Biochemist: The target is the RRM domain of human peroxisome proliferator-activated receptor gamma coactivator 1-beta.

Its sequence, with residues cited unprefixed: RVVYIQNLSSDMSSRELKRRFEVFGEIEECEVLTRNRRGEKYGFITYRCSEHAALSLTKGAALRKRNEPSFQLSY

The starting antibody Fv, numbered sequentially along its heavy (H:) and light (L:) chains: VH: QVQLQQSGPRLVRPSQTLSLTCAISGDSITNTYVTWSWIRQSPSRGLEWLGRTYYQSQWNNEYAVSVKSRITVNPDTSRNQFTLQLNSVTPEDTALYYCARYDEGSDAHMLDYWGQGTLVTVSS VL: QSALTQPASVSGSPGQSITISCTGTSSDVVLFAYITWYQQHPDKAPKVLLYYGDERYSGVSSRFSGSKSGNTASLTISGLQAEDQADYHCSSDPPNSEEVFGGGTKLTVL

The predicted pose of the binder on its target:
């Protein structure tokens, strides 16, 4: 199951995003991408199990740092 | 190199206010990638986070529930320092007090620099 | 009473490996995204060893390693040396929570 994350900080990396979100379960794929509209970042995470993806939607916003905007998580 | 230098009295009487200062060199108190914390340590409770101040669009403060009614942490940008005030102290507030920097930069998430510690005794 | 539980003490002989656990409840899984380990020698402030559970801080020996699984994080010290005798603390500071420290573990090198 794939989870999309919007509103990532400009210095977010795929390695960092994966390290934070693997607390919810094993990650098969994690990518951070830059929108062409002046560097806004988003990403997606593919979990091995759909239950872990659901947990990330419920609790994933708590993984932002204090200097970061609020994550927007969706399927 | 970042250094945190603490100052303040070591003996405080019950019901008075404990006041400590942490002076910062090698970094700015307005650094938006870090927070500035007070932590205390005692044999019975171990390390105990008390509160923090940090700049993120505005000044923000967060305090531990156990002391929230009695604590204030204030930044002072002109002196590049921050203070701890803990009101209405009792002997249970006797501890070794530290200030520390919490680095939340890109690949960081830790208390990377600590003050030297101030042992504060609350006693008649 | 801490949300993170550590054994009060562990011991080992020089050259051995030891492991210190840091355990929470399953309802607080977010705490384990941000586990940080500190070493504290007598009369000194704590010093960071590992962050994000297994990332070594700059200058920390590869003898120190970490792992985490579910609601448990572990610090492993291999090739134990006399100077490793110290207190070890786990902590976590997720943004929507107070910073939490474990109770601390005293390591004795025999």
């Amino acid at each position: 199951r794939v989870v999309y994350i919007q509103n990532l900080s400009s210095d977010m990396s795929s390695r960092e995003l994966k390290r934070r979100f693997e607390v919810f379960g094993e990650i098969e794929e994690c990518e951070v991408l830059t929108r062409n509209r002046r560097g806004e970042k988003y990403g997606f995470i593919t979990y091995r199990c759909s239950e872990h993806a659901a947990l990330s939607l419920t609790k994933g916003a708590a993984l932002r740092k204090r200097n970061e905007p609020s994550f927007q998580l969706s399927y | 190199q970042v250094q945190l230098q603490q100052s303040g009295p070591r003996l405080v009487r019950p019901s008075q206010t404990l006041s400590l200062t942490c002076a910062i060199s090698g970094d700015s108190i307005t650094n938006t990638y870090v927070t500035w914390s007070w932590i205390r340590q005692s044999p019975s409770r171990g390390l105990e986070w008390l509160g923090r101040t940090y700049y993120q669009s505005q000044w923000n403060n967060e305090y531990a529930v156990s002391v929230k009614s009695r604590i204030t942490v204030n930044p002072d940008t002109s002196r590049n320092q921050f203070t701890l005030q803990l009101n209405s102290v009792t002997p249970e507030d006797t501890a070794l007090y530290y200030c520390a920097r919490y680095d939340e930069g890109s690949d960081a998430h830790m208390l990377d620099y600590w003050g030297q510690g101030t042992l504060v005794t609350v006693s008649s | 009473q801490s949300a993170l539980t550590q054994p009060a003490s562990v011991s080992g002989s020089p050259g051995q490996s030891i492991t210190i656990s840091c355990t929470g409840t399953s309802s607080d899984v977010v705490l384990f995204a941000y586990i940080t380990w500190y070493q504290q020698h007598p009369d000194k402030a704590p010093k960071v060893l590992l962050y994000y559970g297994d990332e070594r801080y700059s200058g920390v020996s590869s003898r120190f390693s970490g792992s985490k699984s579910g609601n448990t994080a572990s610090l492993t010290i291999s090739g134990l040396q006399a100077e490793d005798q110290a207190d070890y603390h786990c902590s976590s500071d997720p943004p929507n929570s107070e910073e939490v420290f474990g109770g601390g573990t005293k390591l004795t090198v025999l």

Structural biologist: Every structure here is a computed model, and every outcome a prediction rather than a measurement.

Biochemist: What does H:Y33R + H:D107Y + H:A108W do?

Structural biologist: It comes out far behind the starting design, our reference, in the prediction. Originally H:Y33 rests against N67, H:D107 sits near the similarly charged E16, and the H:A108 backbone hydrogen-bonds to K65. The added bulk may crowd that region, but no reliable pose shows this.

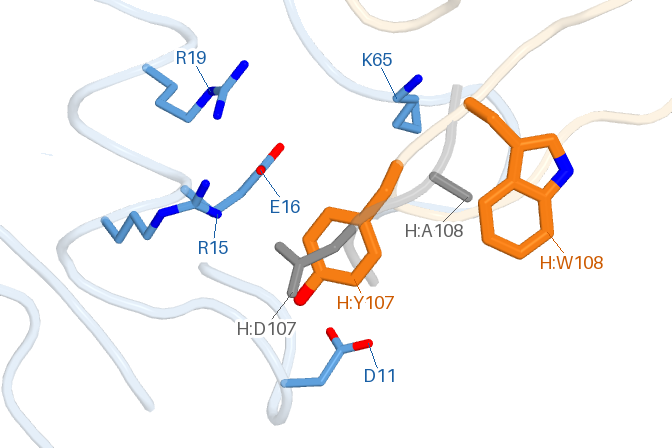
H:D107Y + H:A108W near R15, E16 and K65, with old side chains gray, new ones orange and target residues blue. Throughout, dashed lines are the polar contacts of just the one model drawn; some don't hold up in repeat predictions, and the text doesn't count them.

Biochemist: And H:E104W + L:P94E + L:P95E?

Structural biologist: That is expected to hurt. It removes the H:E104 salt bridge to R66 and the L:P95 ring lying against R64 and K65. The new contacts are uncertain, but acids evidently bring no automatic gain beside this basic loop.

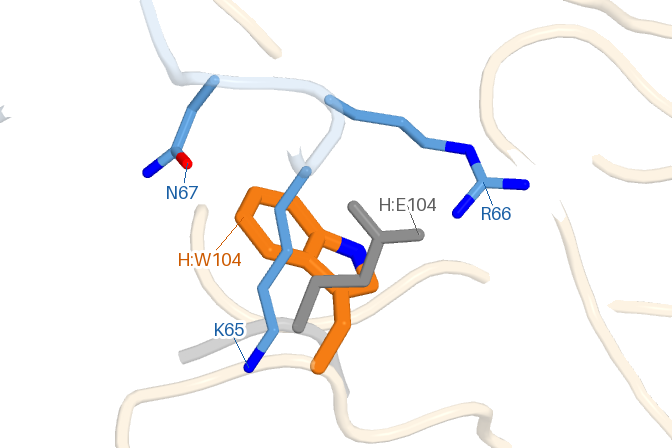
H:E104W beside K65, R66 and N67.

Biochemist: How about H:R52Q + L:Y34Q + L:S97E?

Structural biologist: The prediction puts it far behind. In the reference, H:R52 lies against R66, L:S97 grazes it, and L:Y34 contacts L63 and hydrogen-bonds to its backbone. Losing aromatic packing could matter, though the replacements cannot be placed reliably.

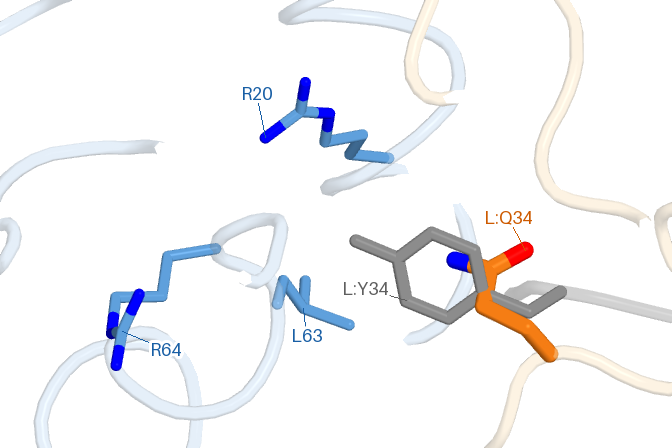
L:Y34Q with R20, L63 and R64.

Biochemist: What about H:R52W + H:E104Q + L:E55Q?

Structural biologist: It is expected to hurt badly. Neutral glutamines cannot keep the salt bridges from H:E104 to R66 or from L:E55 to R15 and R19. That may contribute, but the resulting arrangement is unclear.

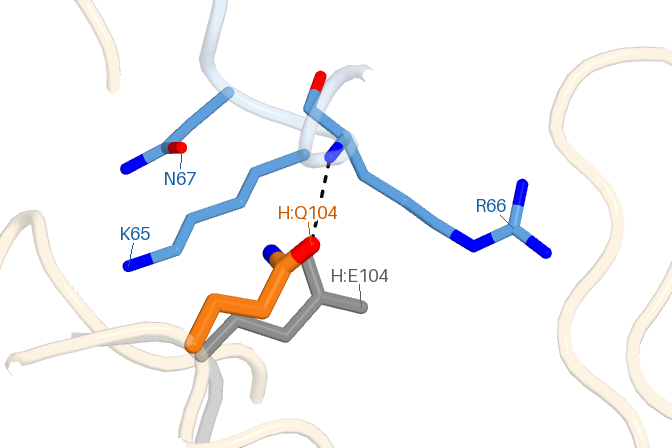
H:E104Q alongside K65, R66 and N67.

Biochemist: How does H:Y33A + H:R52T + L:E55R fare?

Structural biologist: It falls far behind in the prediction, with no dependable pose. The heavy-chain mutations shorten side chains touching N67 and R66, while L:E55R plausibly turns attraction to R15 and R19 into repulsion.

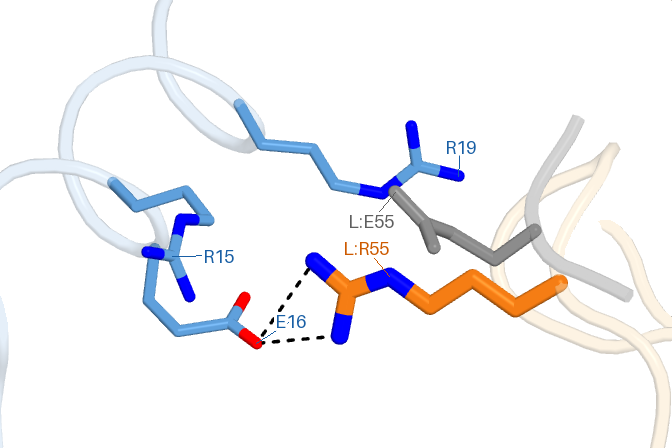
L:E55R near R15, E16 and R19.

Biochemist: And H:G105W + L:Y34V + L:Y51Q?

Structural biologist: This is expected to hurt greatly. The H:G105 backbone hydrogen-bonds to K65, perhaps in a shape tryptophan disfavors, and valine cannot reproduce the L:Y34 hydrogen bond to L63. L:Y51 has no consistent contact to lose. The new geometry remains unresolved.

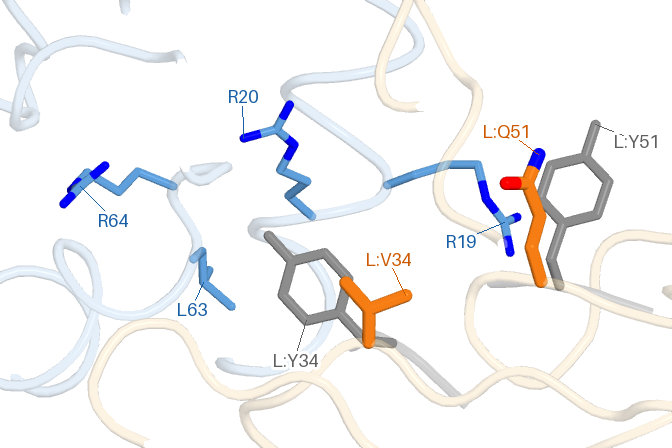
L:Y34V + L:Y51Q with R19, R20 and L63.

Biochemist: What happens with H:Y33F + H:R52K + L:D93S?

Structural biologist: It comes out behind in the prediction. The heavy-chain mutations preserve a ring and a positive charge, whereas serine gives up the L:D93 salt bridge to R66. Without a trustworthy pose, that loss is only a suspect.

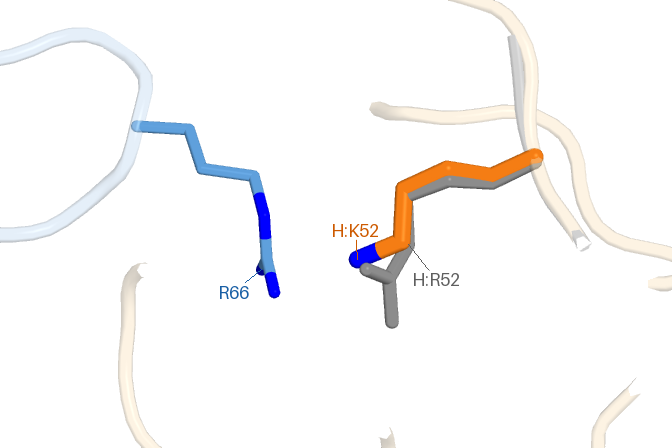
H:R52K beside R66, overlaid on the reference pose.

Biochemist: And with H:E104S + H:S106P + H:H109R?

Structural biologist: Those are expected to hurt. All three original residues contact K65, so arginine at H:109 might bring unwelcome positive charge near it. The model cannot settle where the new side chains go.

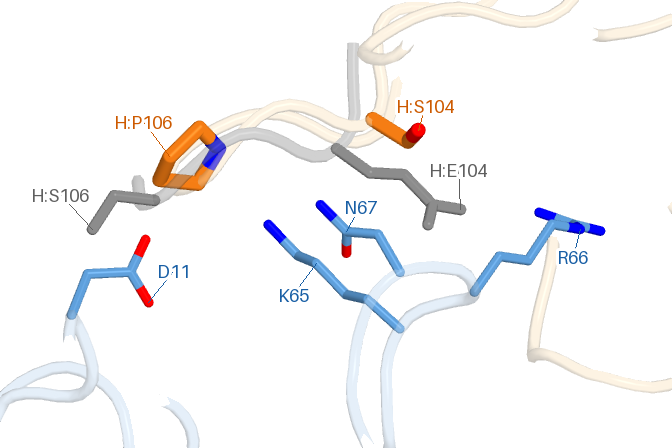
H:E104S + H:S106P near D11, K65 and R66.

Biochemist: What of H:E104D + H:S106P + L:Y57H?

Structural biologist: It comes out about level, so the reference stays. H:D104 keeps the R66 salt bridge, H:P106 trades a backbone hydrogen bond to K65 for packing against D11, and L:57 makes no lasting contact either way. L:Y52 and L:D54 gain polar contacts with R19, so gains and losses may cancel.

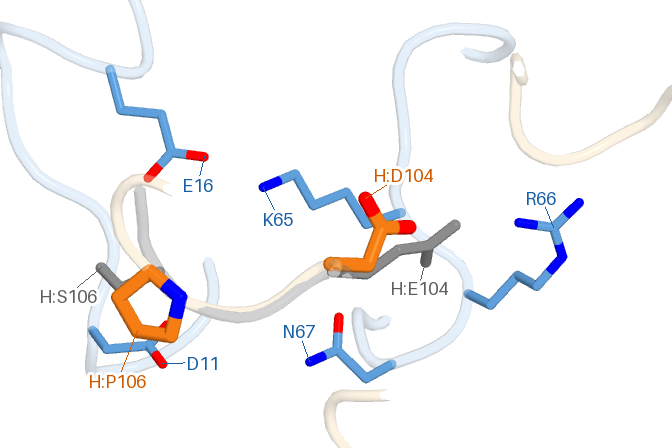
H:E104D + H:S106P with D11, K65 and R66.

Biochemist: How about H:T32H + H:R52Y + L:P95D?

Structural biologist: The prediction leaves it far behind. H:T32 only brushes N67, but H:R52 and L:P95 fit against the stretch from R64 to R66. Disturbing that fit is a possible cause, although the new contacts are unknown.

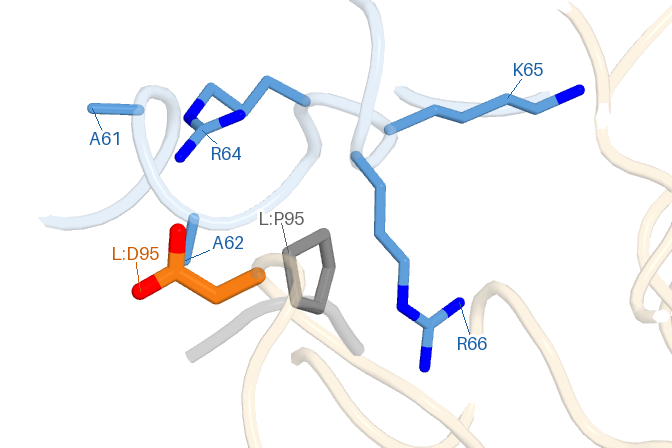
L:P95D beside A62, R64 and K65.

Biochemist: And H:Y33S + L:A33Y + L:Y52E?

Structural biologist: That is expected to hurt severely, and no clear pose emerges. L:Y52 hydrogen-bonds to E16 and K65 and leans on R19, whereas glutamate could repel E16. Tyrosine may also be too large where L:A33 meets V23.

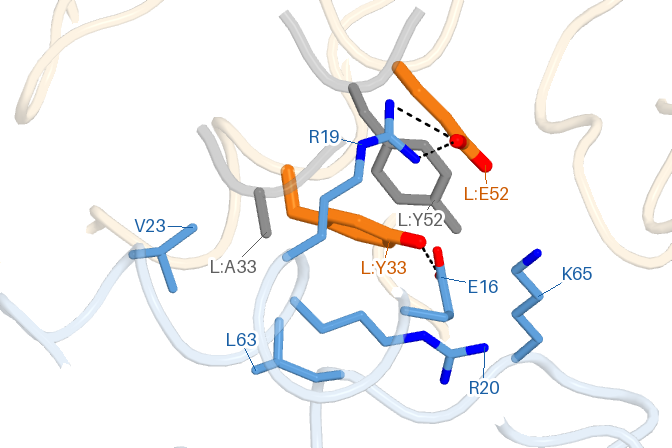
L:A33Y + L:Y52E with E16, R19, V23 and K65.

Biochemist: What does H:R52Q + L:P94E + L:P95W give?

Structural biologist: A design that comes out behind in the prediction. It replaces the arginine lying against R66 and two prolines beside the same target loop. The complex is too uncertain to explain the loss.

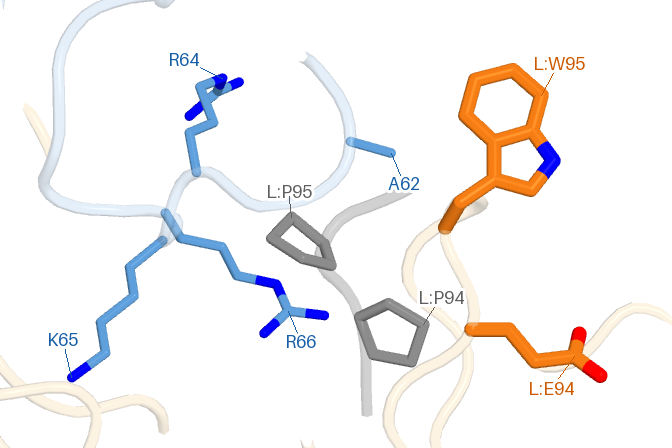
L:P94E + L:P95W near A62, R64 and R66, overlaid on the reference pose.

Biochemist: And H:D107E + L:P94V + L:P95A?

Structural biologist: It comes out far ahead in the prediction and becomes the reference. L:A95 exchanges proline's packing for a backbone-to-backbone hydrogen bond with A62, perhaps using the amide hydrogen that proline lacks. H:E107 grazes K65 and no longer sits close to E16, possibly easing repulsion. L:V94 still only brushes A62 and R66. Elsewhere, L:Y34 gains packing and a hydrogen bond with R20, and the H:E104 backbone bonds to N67. No single mutation can take the credit.

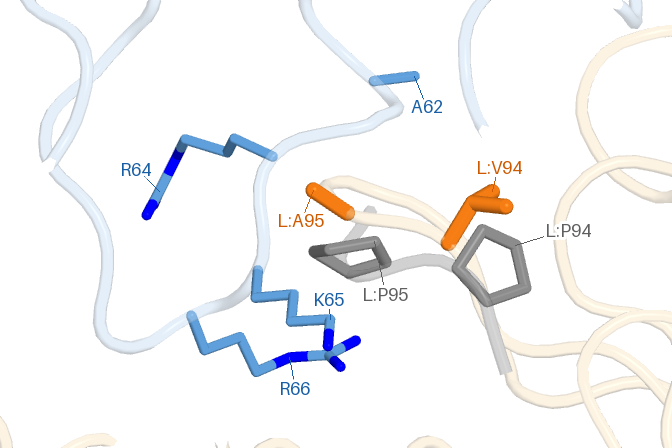
L:P94V + L:P95A with A62, R64, K65 and R66.

Biochemist: From there, what about H:R52E + H:Y54Q + L:A33Y?

Structural biologist: It is expected to hurt a great deal. H:R52 and H:Y54 both press against R66. An acid might attract that arginine, but lost packing or crowding at V23 could outweigh this. There is no reliable pose to decide.

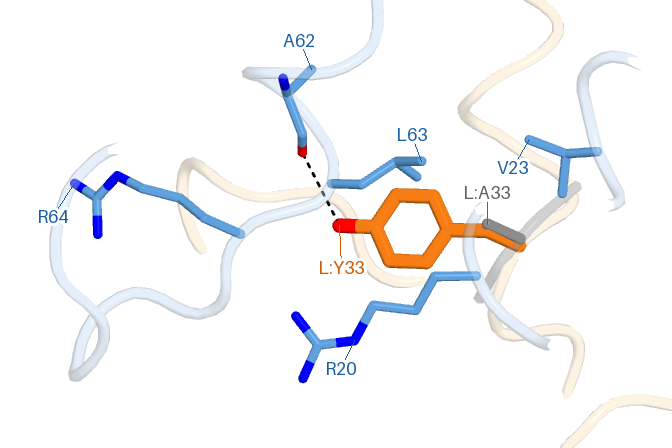
L:A33Y near R20, V23 and L63.

Biochemist: How does H:Y102F + H:A108K + L:A95P compare?

Structural biologist: The prediction is essentially unchanged, and so the reference holds. H:102 has no stable contact either way, and H:K108 keeps the backbone bond to K65. Proline swaps the A62 bond for its earlier packing, while H:H109 loses touch with K65. This suggests alanine at L:95 is not the whole reason for the earlier gain.

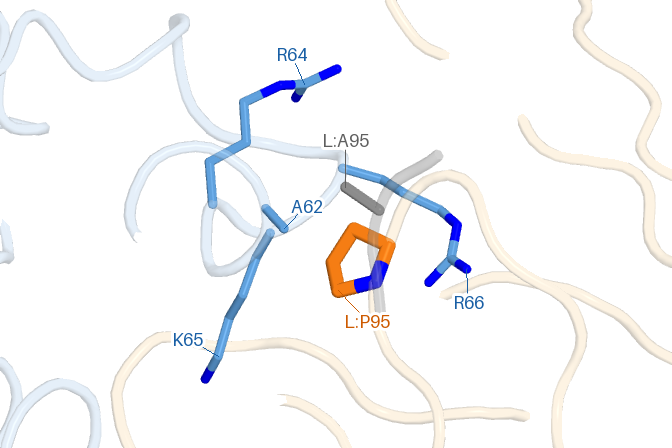
L:A95P beside A62, R64 and K65.

Biochemist: And H:Y33K + H:E104L + L:V29I?

Structural biologist: It roughly ties in the prediction and is not kept. H:L104 loses the R66 salt bridge but holds K65 and N67 through packing and backbone bonds, so that charge appears dispensable here. H:K33 only skims D11 and N67, and L:I29 covers V23 and F24 as valine does. L:S97 gains a backbone bond to R66, while H:Q56 leaves R66 and L:Y34 loses its R20 hydrogen bond.

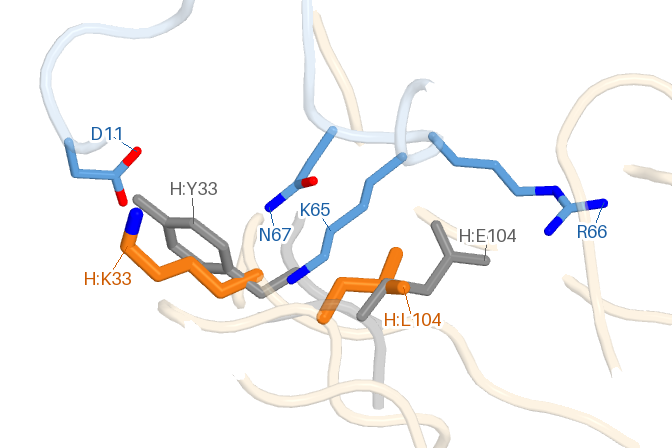
H:Y33K + H:E104L with D11, K65, R66 and N67.

Biochemist: What about H:A108K + L:V29I + L:N96D?

Structural biologist: That is expected to help, and it becomes the reference. L:D96 forms a salt bridge with R64, where asparagine has no regular partner. H:K108 and L:I29 preserve their predecessors' contacts, H:E107 gains a salt bridge to R15, and L:S27 loses its backbone bond to K59. The new charge pairs are a plausible explanation, though no design isolates them.

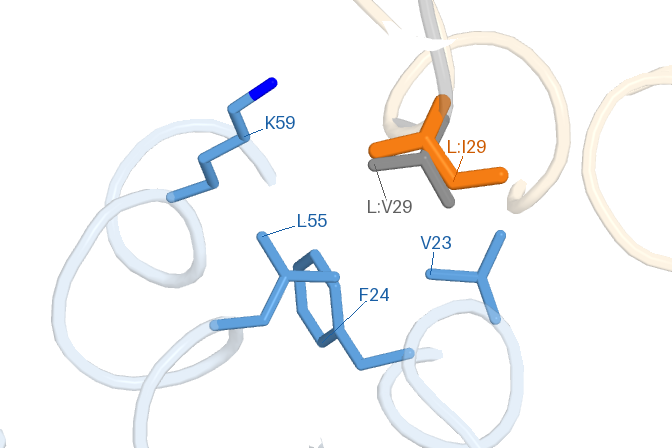
L:V29I near V23, F24 and K59.

Biochemist: Which design is best overall?

Structural biologist: That one, carrying H:D107E + H:A108K + L:V29I + L:P94V + L:P95A + L:N96D. It comes out far ahead of the start in the prediction, with moderate confidence in its modeled interface.

Its sequence: VH: QVQLQQSGPRLVRPSQTLSLTCAISGDSITNTYVTWSWIRQSPSRGLEWLGRTYYQSQWNNEYAVSVKSRITVNPDTSRNQFTLQLNSVTPEDTALYYCARYDEGSEKHMLDYWGQGTLVTVSS VL: QSALTQPASVSGSPGQSITISCTGTSSDIVLFAYITWYQQHPDKAPKVLLYYGDERYSGVSSRFSGSKSGNTASLTISGLQAEDQADYHCSSDVADSEEVFGGGTKLTVL

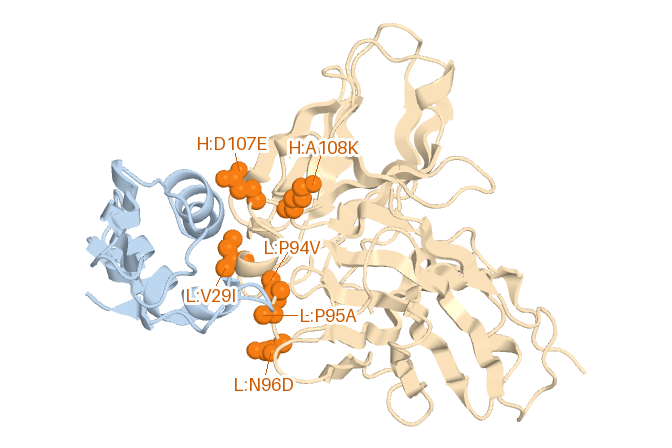
The whole complex, with the target pale blue, the binder pale orange and side chains differing from the start as orange spheres.

Biochemist: So what does this target want from a binder?

Structural biologist: The predictions favor precisely placed acids facing its arginines: H:E62 and L:D93 at R66, L:D96 at R64, L:E55 at R15 and R19, and H:E107 at R15. H:E104 also pairs with R66, although designs with aspartate or leucine there hold level. K65 is held by the backbone at H:105 and H:108.

Along the helices, they favor aliphatic side chains at L:29 and L:30 over the V23 and F24 patch, a small residue at L:33, and tyrosines at L:34 and L:52 that combine packing with hydrogen bonds.

They disfavor designs with acids or tryptophan at L:95, tyrosine at L:33, or replacements for L:Y34, L:Y52 or L:E55. Every design replacing H:R52 also falls behind, despite its positive charge beside R66, so an apparent charge mismatch may still supply useful packing. Because the mutations always come in groups, each of these preferences remains an inference.